# Side-chain replacements in a minibinder against phosphinothricin N-acetyltransferase

The target is phosphinothricin N-acetyltransferase from Actinomycetes.

Target sequence: MTHAPTVTVRRATREDLPAIAEIAAHYVLHTVTTFQTEPLTLAGWEERWESLRAAGRPFLVVTVADGSGLPDDVAGFAYVGAWRERPAYAATGEDTIYLAPGSEGRGLGRALLSRLLDEAREAGVREVVAVVSDAESPASVVLHEKLGFRQVGRLERVGFKHGRWLDTVLLQRSLG

Starting binder sequence: SPPFNILEFQLRNILRRLLEAFRAAIAAGAGTAASLRAEYRRRAEQAHQEAKRKLGNLTDQELQQLEDVKQEFLRAIE

In silico complex, binder last:
């Protein structure tokens, strides 16, 4: 009858940060999808979370209730940070979105990014930029395009990680 | 390898959720500390064994890494 797990997108709380840190650490340590080479500490995630809250910017999680009796599974996170720190860039944000490894293919990325864009618009963000490495997989580019982003540039060989030169794809969406 | 790294992440994720549940049970007074430790130790061992079964043919290093993840949890509930 009801075998589908319940999916919720909501604002991140401090209690979500250990799960967020573990997701991010996976990608930092084992992939080229981020140019970070050292995982941010839990304290670093607390600082980022509080900074975004203070700036009125969205920081969301997607959770799955799987009937286990355990706390809901944090299956992804996303936020809109500053594009650049100078005041003239204040209406432009940069998105960050990651799914828990193994959670792909369930529509979670679309649910999370769609809600993120709605909340960014409500926060006064007018343009969102995504900075995506696609050296291993186009999945992030495809997701962003499905949510109305357009590719606006490709920077070749601007990253170096795990012995490989890496491109960055820039995508952009206007929120009006 | 990509499959093992995902397996390790999944075990860490389940054990983190289990630790949250353990701490909530302690705070709520849902049992003695000894009885809760014994219950949660058994559940962690179940998760560990299930993880080992998912791939089969794990290397000695991979087996040790999964063991280390379990031991981290066991130390946290001491």

All structures and effects described here come from comparing computed models of the complex, and none has been measured.

## 1. Pro3→Val

Binder Pro3, in the first helix, makes no lasting contact with the target. As a result of its replacement by valine, predicted affinity falls sharply, and the starting design remains the current lead. The variant cannot be placed reliably on the target. The contacts do not explain this, although proline may help define the start of the helix.

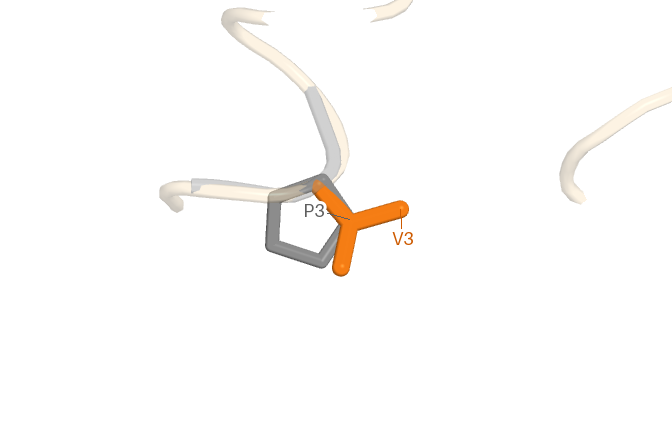
Pro3→Val is laid onto the earlier design's pose, with the old side chain gray and the new one orange; target residues, blue in close-ups, are too distant to appear. Only one of the repeated predictions is pictured each time, with dashes for its possible hydrogen bonds; the description keeps to bonds found in a majority of the models.

## 2. Arg16→Ser

Binder Arg16 rests against Pro18 and Ala19 in a target helix. Bearing serine here, the binder is predicted to bind far less strongly, and arginine stays. No dependable binding arrangement emerges, probably because serine is too short to reach that helix.

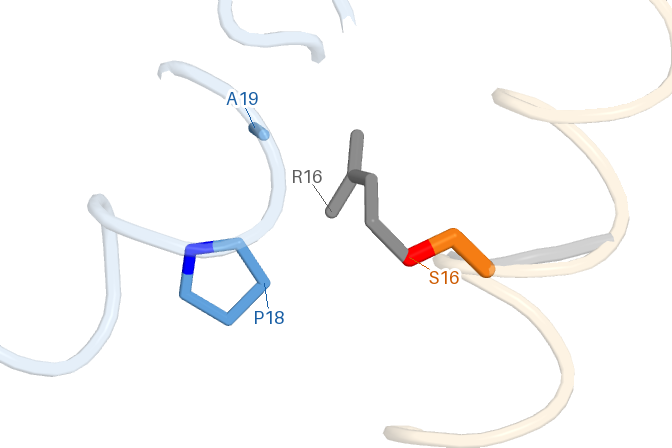
Arg16→Ser is laid onto the earlier design's pose beside target Pro18 and Ala19.

## 3. Asn13→Arg

Binder Asn13 forms a hydrogen bond with Asp73 in a target strand. The arginine variant shows a predicted gain in affinity and becomes the current lead.

Arg13 lies against target Asp73, forms a salt bridge with it and hydrogen-bonds to target Ser103. Elsewhere, binder Gln10 gains a hydrogen bond to the backbone of target Pro101, and binder Arg16 meets target Glu22. The longer, positive side chain likely suits this site by pairing with the acid while reaching the neighboring loop.

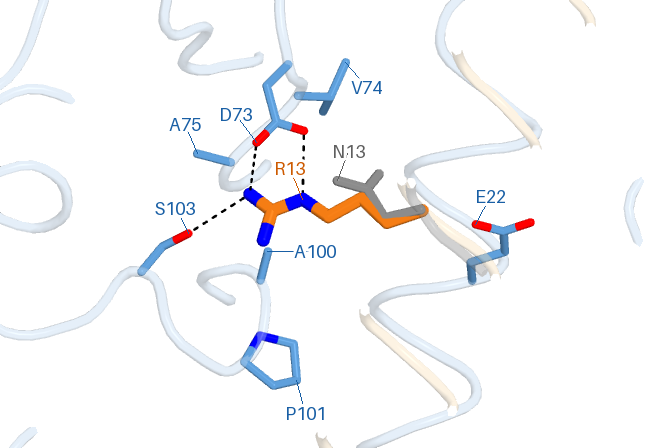
Asn13→Arg is shown with target Glu22, Asp73, Val74, Ala75, Ala100, Pro101 and Ser103.

## 4. Arg17→Trp

Binder Arg17 engages a target loop through a salt bridge with Asp66 and hydrogen bonds to Ser68 and the Pro71 backbone, and also touches target Leu70 and Asp73. Judged against the current lead, tryptophan confers greatly diminished predicted binding and is dropped. The modelled placement becomes uncertain, plausibly because a rigid, neutral ring cannot reproduce arginine's polar network.

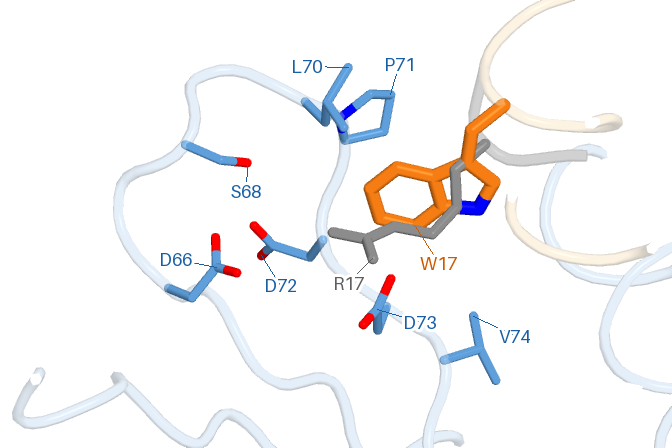
Arg17→Trp is shown with target Asp66, Ser68 and Leu70 through Val74.

## 5. Phe9→His

Binder Phe9 sits among target Glu22, Ile23, Ala100 and Pro101. Predicted binding by the histidine variant resembles that of the current lead, which keeps phenylalanine.

His9 retains these partners except Ala100. Binder Arg13 picks up target Ala100 and a hydrogen bond to the Pro101 backbone but loses its packing against Asp73, while binder Gln10 loses its hydrogen bond. A smaller, more polar ring apparently fills the site adequately.

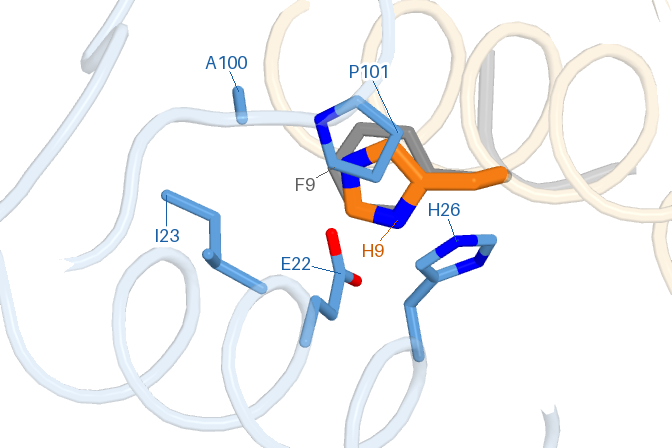
Phe9→His is shown with target Glu22, Ile23, His26, Ala100 and Pro101.

## 6. Glu20→Ala

Binder Glu20 only grazes target Glu15 and Pro71. For the alanine replacement, predicted binding is steady, and the current lead is unchanged. Ala20 still brushes Pro71, while binder Ile14 loses contact with target Leu70. The glutamate side chain seems to contribute little.

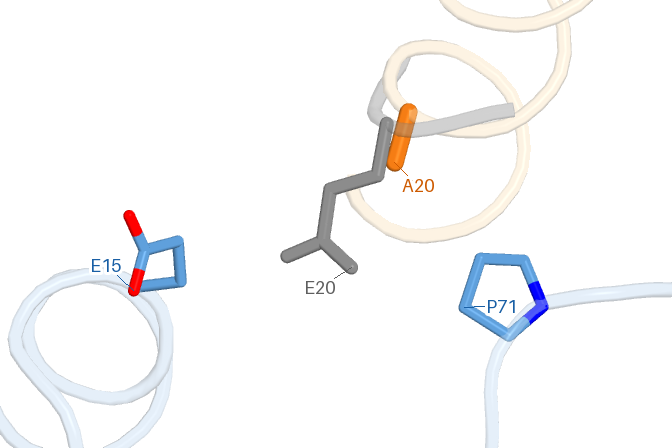
Glu20→Ala is shown with target Glu15 and Pro71.

## 7. Arg16→Ile

In the current lead, binder Arg16 contacts target Pro18, Ala19 and Glu22, forming a salt bridge with the last. With isoleucine in its place, predicted affinity holds, and arginine is retained.

Ile16 still lies against target Pro18 and Glu22, although the binder loses the Gln10 hydrogen bond and the contact of Ile14 with target Leu70. Set beside the serine result, this suggests that covering the target helix matters more here than charge.

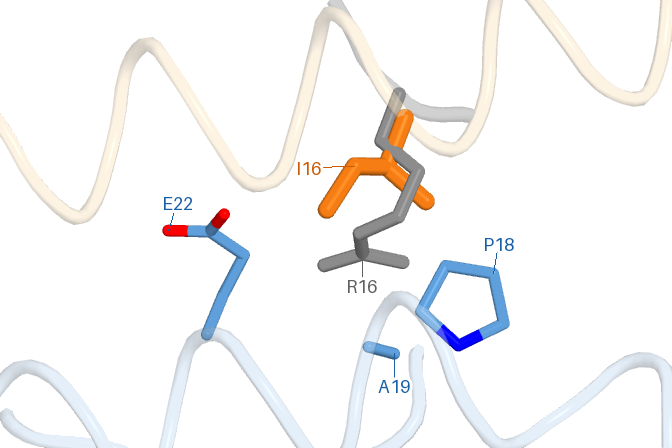
Arg16→Ile is shown with target Pro18, Ala19 and Glu22.

## 8. Arg17→Met

Binder Arg17 makes polar bonds to target Asp66, Ser68 and the Pro71 backbone while lying against Leu70 and Asp73. Bearing methionine instead, the binder is expected to bind much less strongly, so the replacement is discarded.

Met17 touches only target Asp73. Binder Glu20 settles against target Pro71, but binder Gln10 and Ile14 lose their contacts. Methionine is long and flexible like arginine, so the missing charge and hydrogen-bond donors are the likely cause.

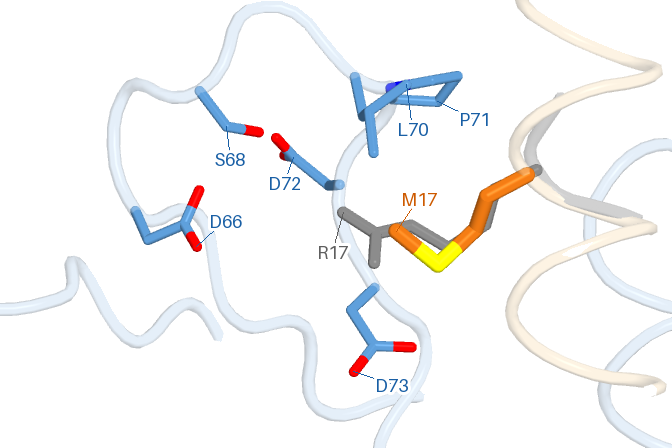
Arg17→Met is shown with target Asp66, Ser68 and Leu70 through Asp73.

## 9. Leu18→Phe

Binder Leu18 makes a hydrophobic contact with Leu70 in a target loop. The phenylalanine variant gives a predicted affinity gain and becomes the current lead.

Phe18 keeps the same partner, while binder Ile14 loses contact with it and binder Glu20 comes to rest against target Pro71. The broader ring may cover target Leu70 more fully, though the contacts alone do not establish this.

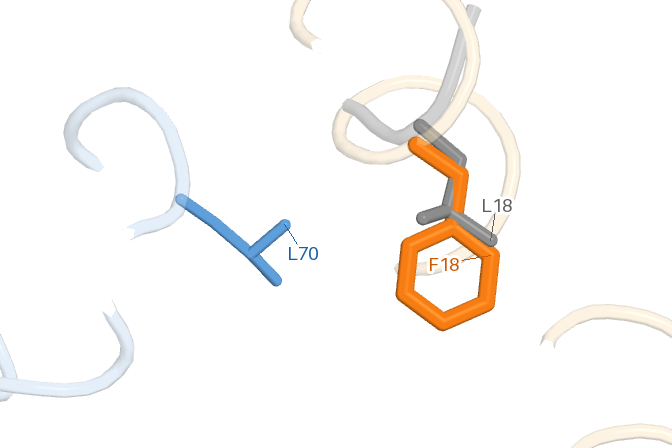
Leu18→Phe is shown with target Leu70.

## 10. Arg13→Asn

This replacement restores the starting residue where binder Arg13 pairs with target Asp73 and hydrogen-bonds to Ser103. Relative to the current lead, it confers far weaker predicted binding, and Arg13 stays.

No well-defined complex is obtained. The result agrees with variant 3 in suggesting that reach and positive charge matter here, although the contacts do not explain why asparagine supported a defined interface in the starting design.

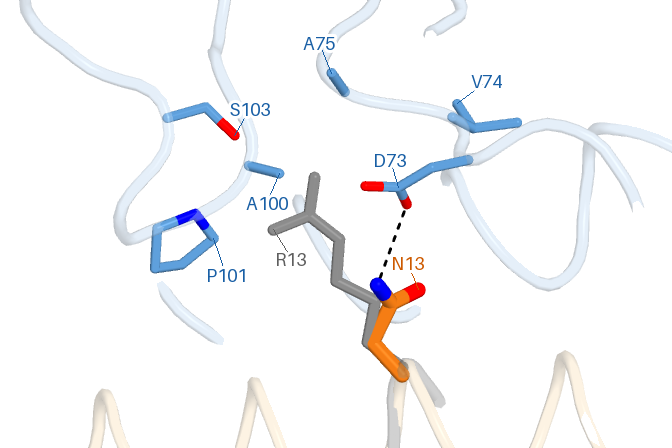
Arg13→Asn is shown with target Asp73, Val74, Ala75, Ala100, Pro101 and Ser103.

## 11. Gln10→Leu

Binder Gln10 donates a hydrogen bond to the backbone of target Pro101. Modelled binding by the leucine variant trails far behind that of the current lead, so glutamine is kept.

Leu10 only skims Pro101, and binder Ala21 loses contact with target Pro71. The missing hydrogen bond may contribute, but variants 5 and 7 lose it without evident cost. A branched, nonpolar side chain may also fit poorly beside this loop's backbone.

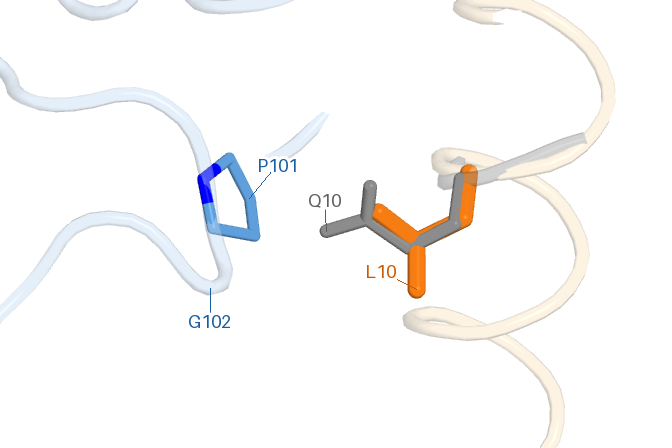
Gln10→Leu is shown with target Pro101 and Gly102.

## 12. Arg16→Val

Binder Arg16 spans target Pro18, Ala19 and its salt-bridge partner Glu22. For the valine replacement, predicted binding is lower, and the current lead stands.

Val16 has no persistent target contact. The hydrogen bonds from binder Gln10 to target Pro101 and from binder Arg13 to target Ser103 disappear, as does the contact of binder Ala21 with target Pro71. Since isoleucine is tolerated in an earlier lead, valine, like serine, is probably too short.

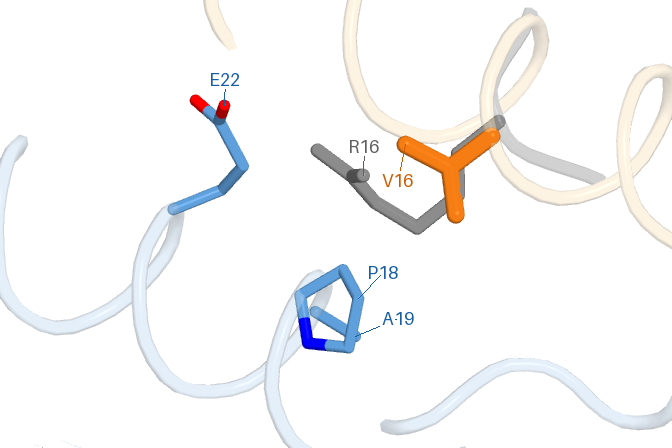
Arg16→Val is shown with target Pro18, Ala19 and Glu22.

## 13. Arg17→Tyr

Tyrosine replaces the binder arginine that links target Asp66, Ser68, Leu70, Pro71 and Asp73. As a result, computed affinity drops steeply, and the variant is set aside. Its position on the target is unresolved. Together with tryptophan and methionine, tyrosine suggests that neither bulk nor a neutral hydrogen-bond donor substitutes for the charged guanidinium group.

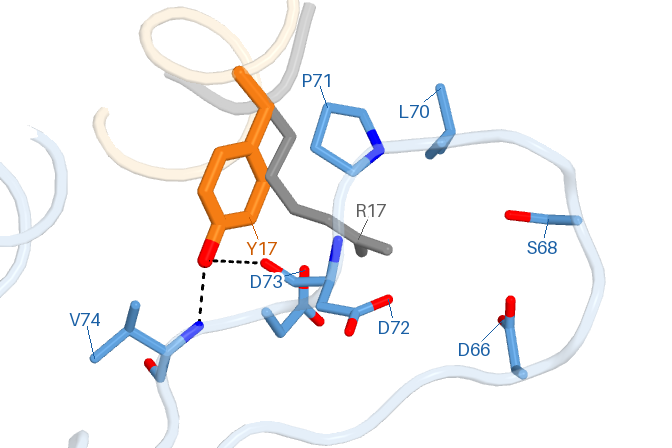
Arg17→Tyr is shown with target Asp66, Ser68 and Leu70 through Val74.

## 14. Ala24→Arg

Binder Ala24, farther along the first helix, has no consistent contact with the target. Bearing arginine here, the binder is predicted to bind more strongly, and this variant becomes the current lead. Arg24 lies against target Pro71 without forming a salt bridge. The benefit probably comes from a side chain long enough to extend the interface over the proline ring.

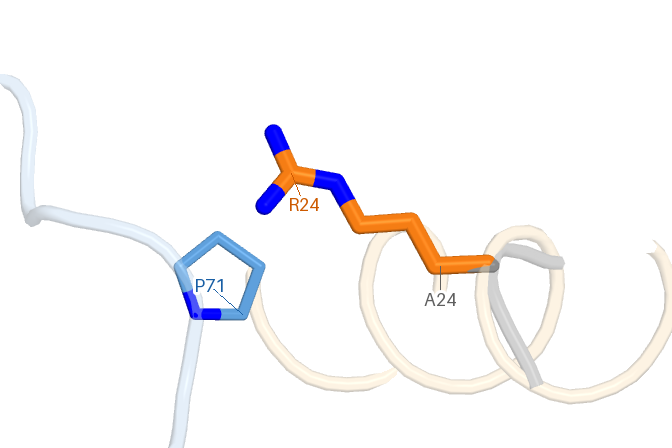
Ala24→Arg is shown with target Pro71.

## 15. Glu20→Met

Binder Glu20 now rests against target Pro71. The methionine variant is roughly at parity in predicted affinity, and glutamate is retained. Met20 makes the same contact. As with alanine, the result suggests that this position depends little on charge or size.

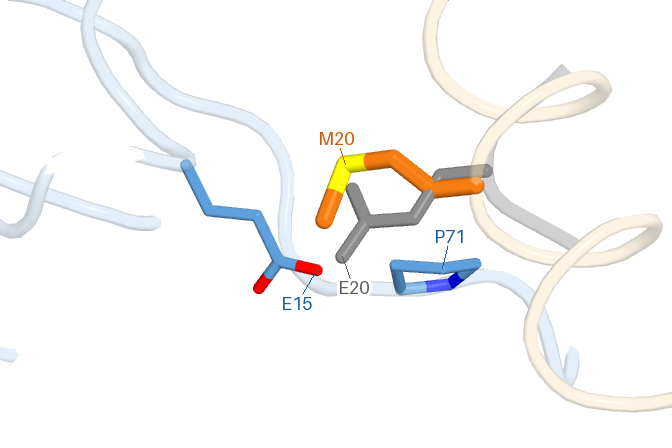
Glu20→Met is shown with target Glu15 and Pro71.

## Final design and target preferences

The best design of the series carries Asn13→Arg, Leu18→Phe and Ala24→Arg. It is predicted to bind far better than the starting design, and its interface is modelled with confidence.

Final binder sequence: SPPFNILEFQLRRILRRFLEAFRRAIAAGAGTAASLRAEYRRRAEQAHQEAKRKLGNLTDQELQQLEDVKQEFLRAIE

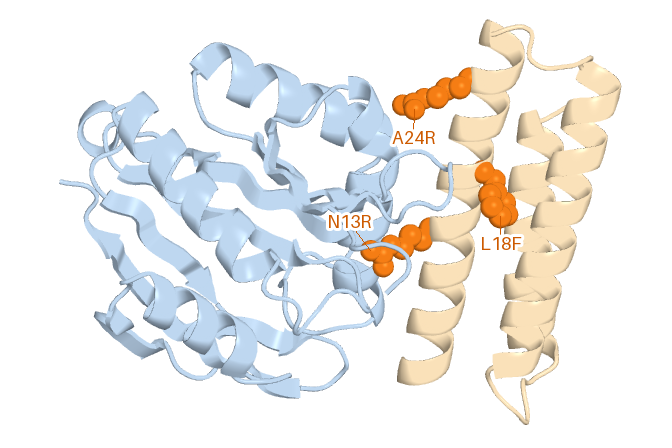
The final complex is shown with the target pale blue, the binder pale orange and the side chains that differ from the start as orange spheres.

The predictions favor a binder whose first helix presents arginines to the target's acidic residues: Arg13 to Asp73 and nearby Ser103, and Arg17 to Asp66 and its loop. Around these, they favor binder Gln10 beside target Pro101, an aromatic Phe18 against target Leu70, and a long Arg24 over target Pro71. Binder position 16 appears to need enough reach to meet target Pro18 and Glu22, which arginine and isoleucine both supply. Position 9 accepts a phenylalanine or histidine ring, and position 20 tolerates glutamate, alanine or methionine.

On the binder, the predictions disfavor neutral substitutes for Arg17, asparagine at 13, short side chains at 16, leucine at 10, and valine in place of Pro3, even though that proline makes no lasting contact with the target.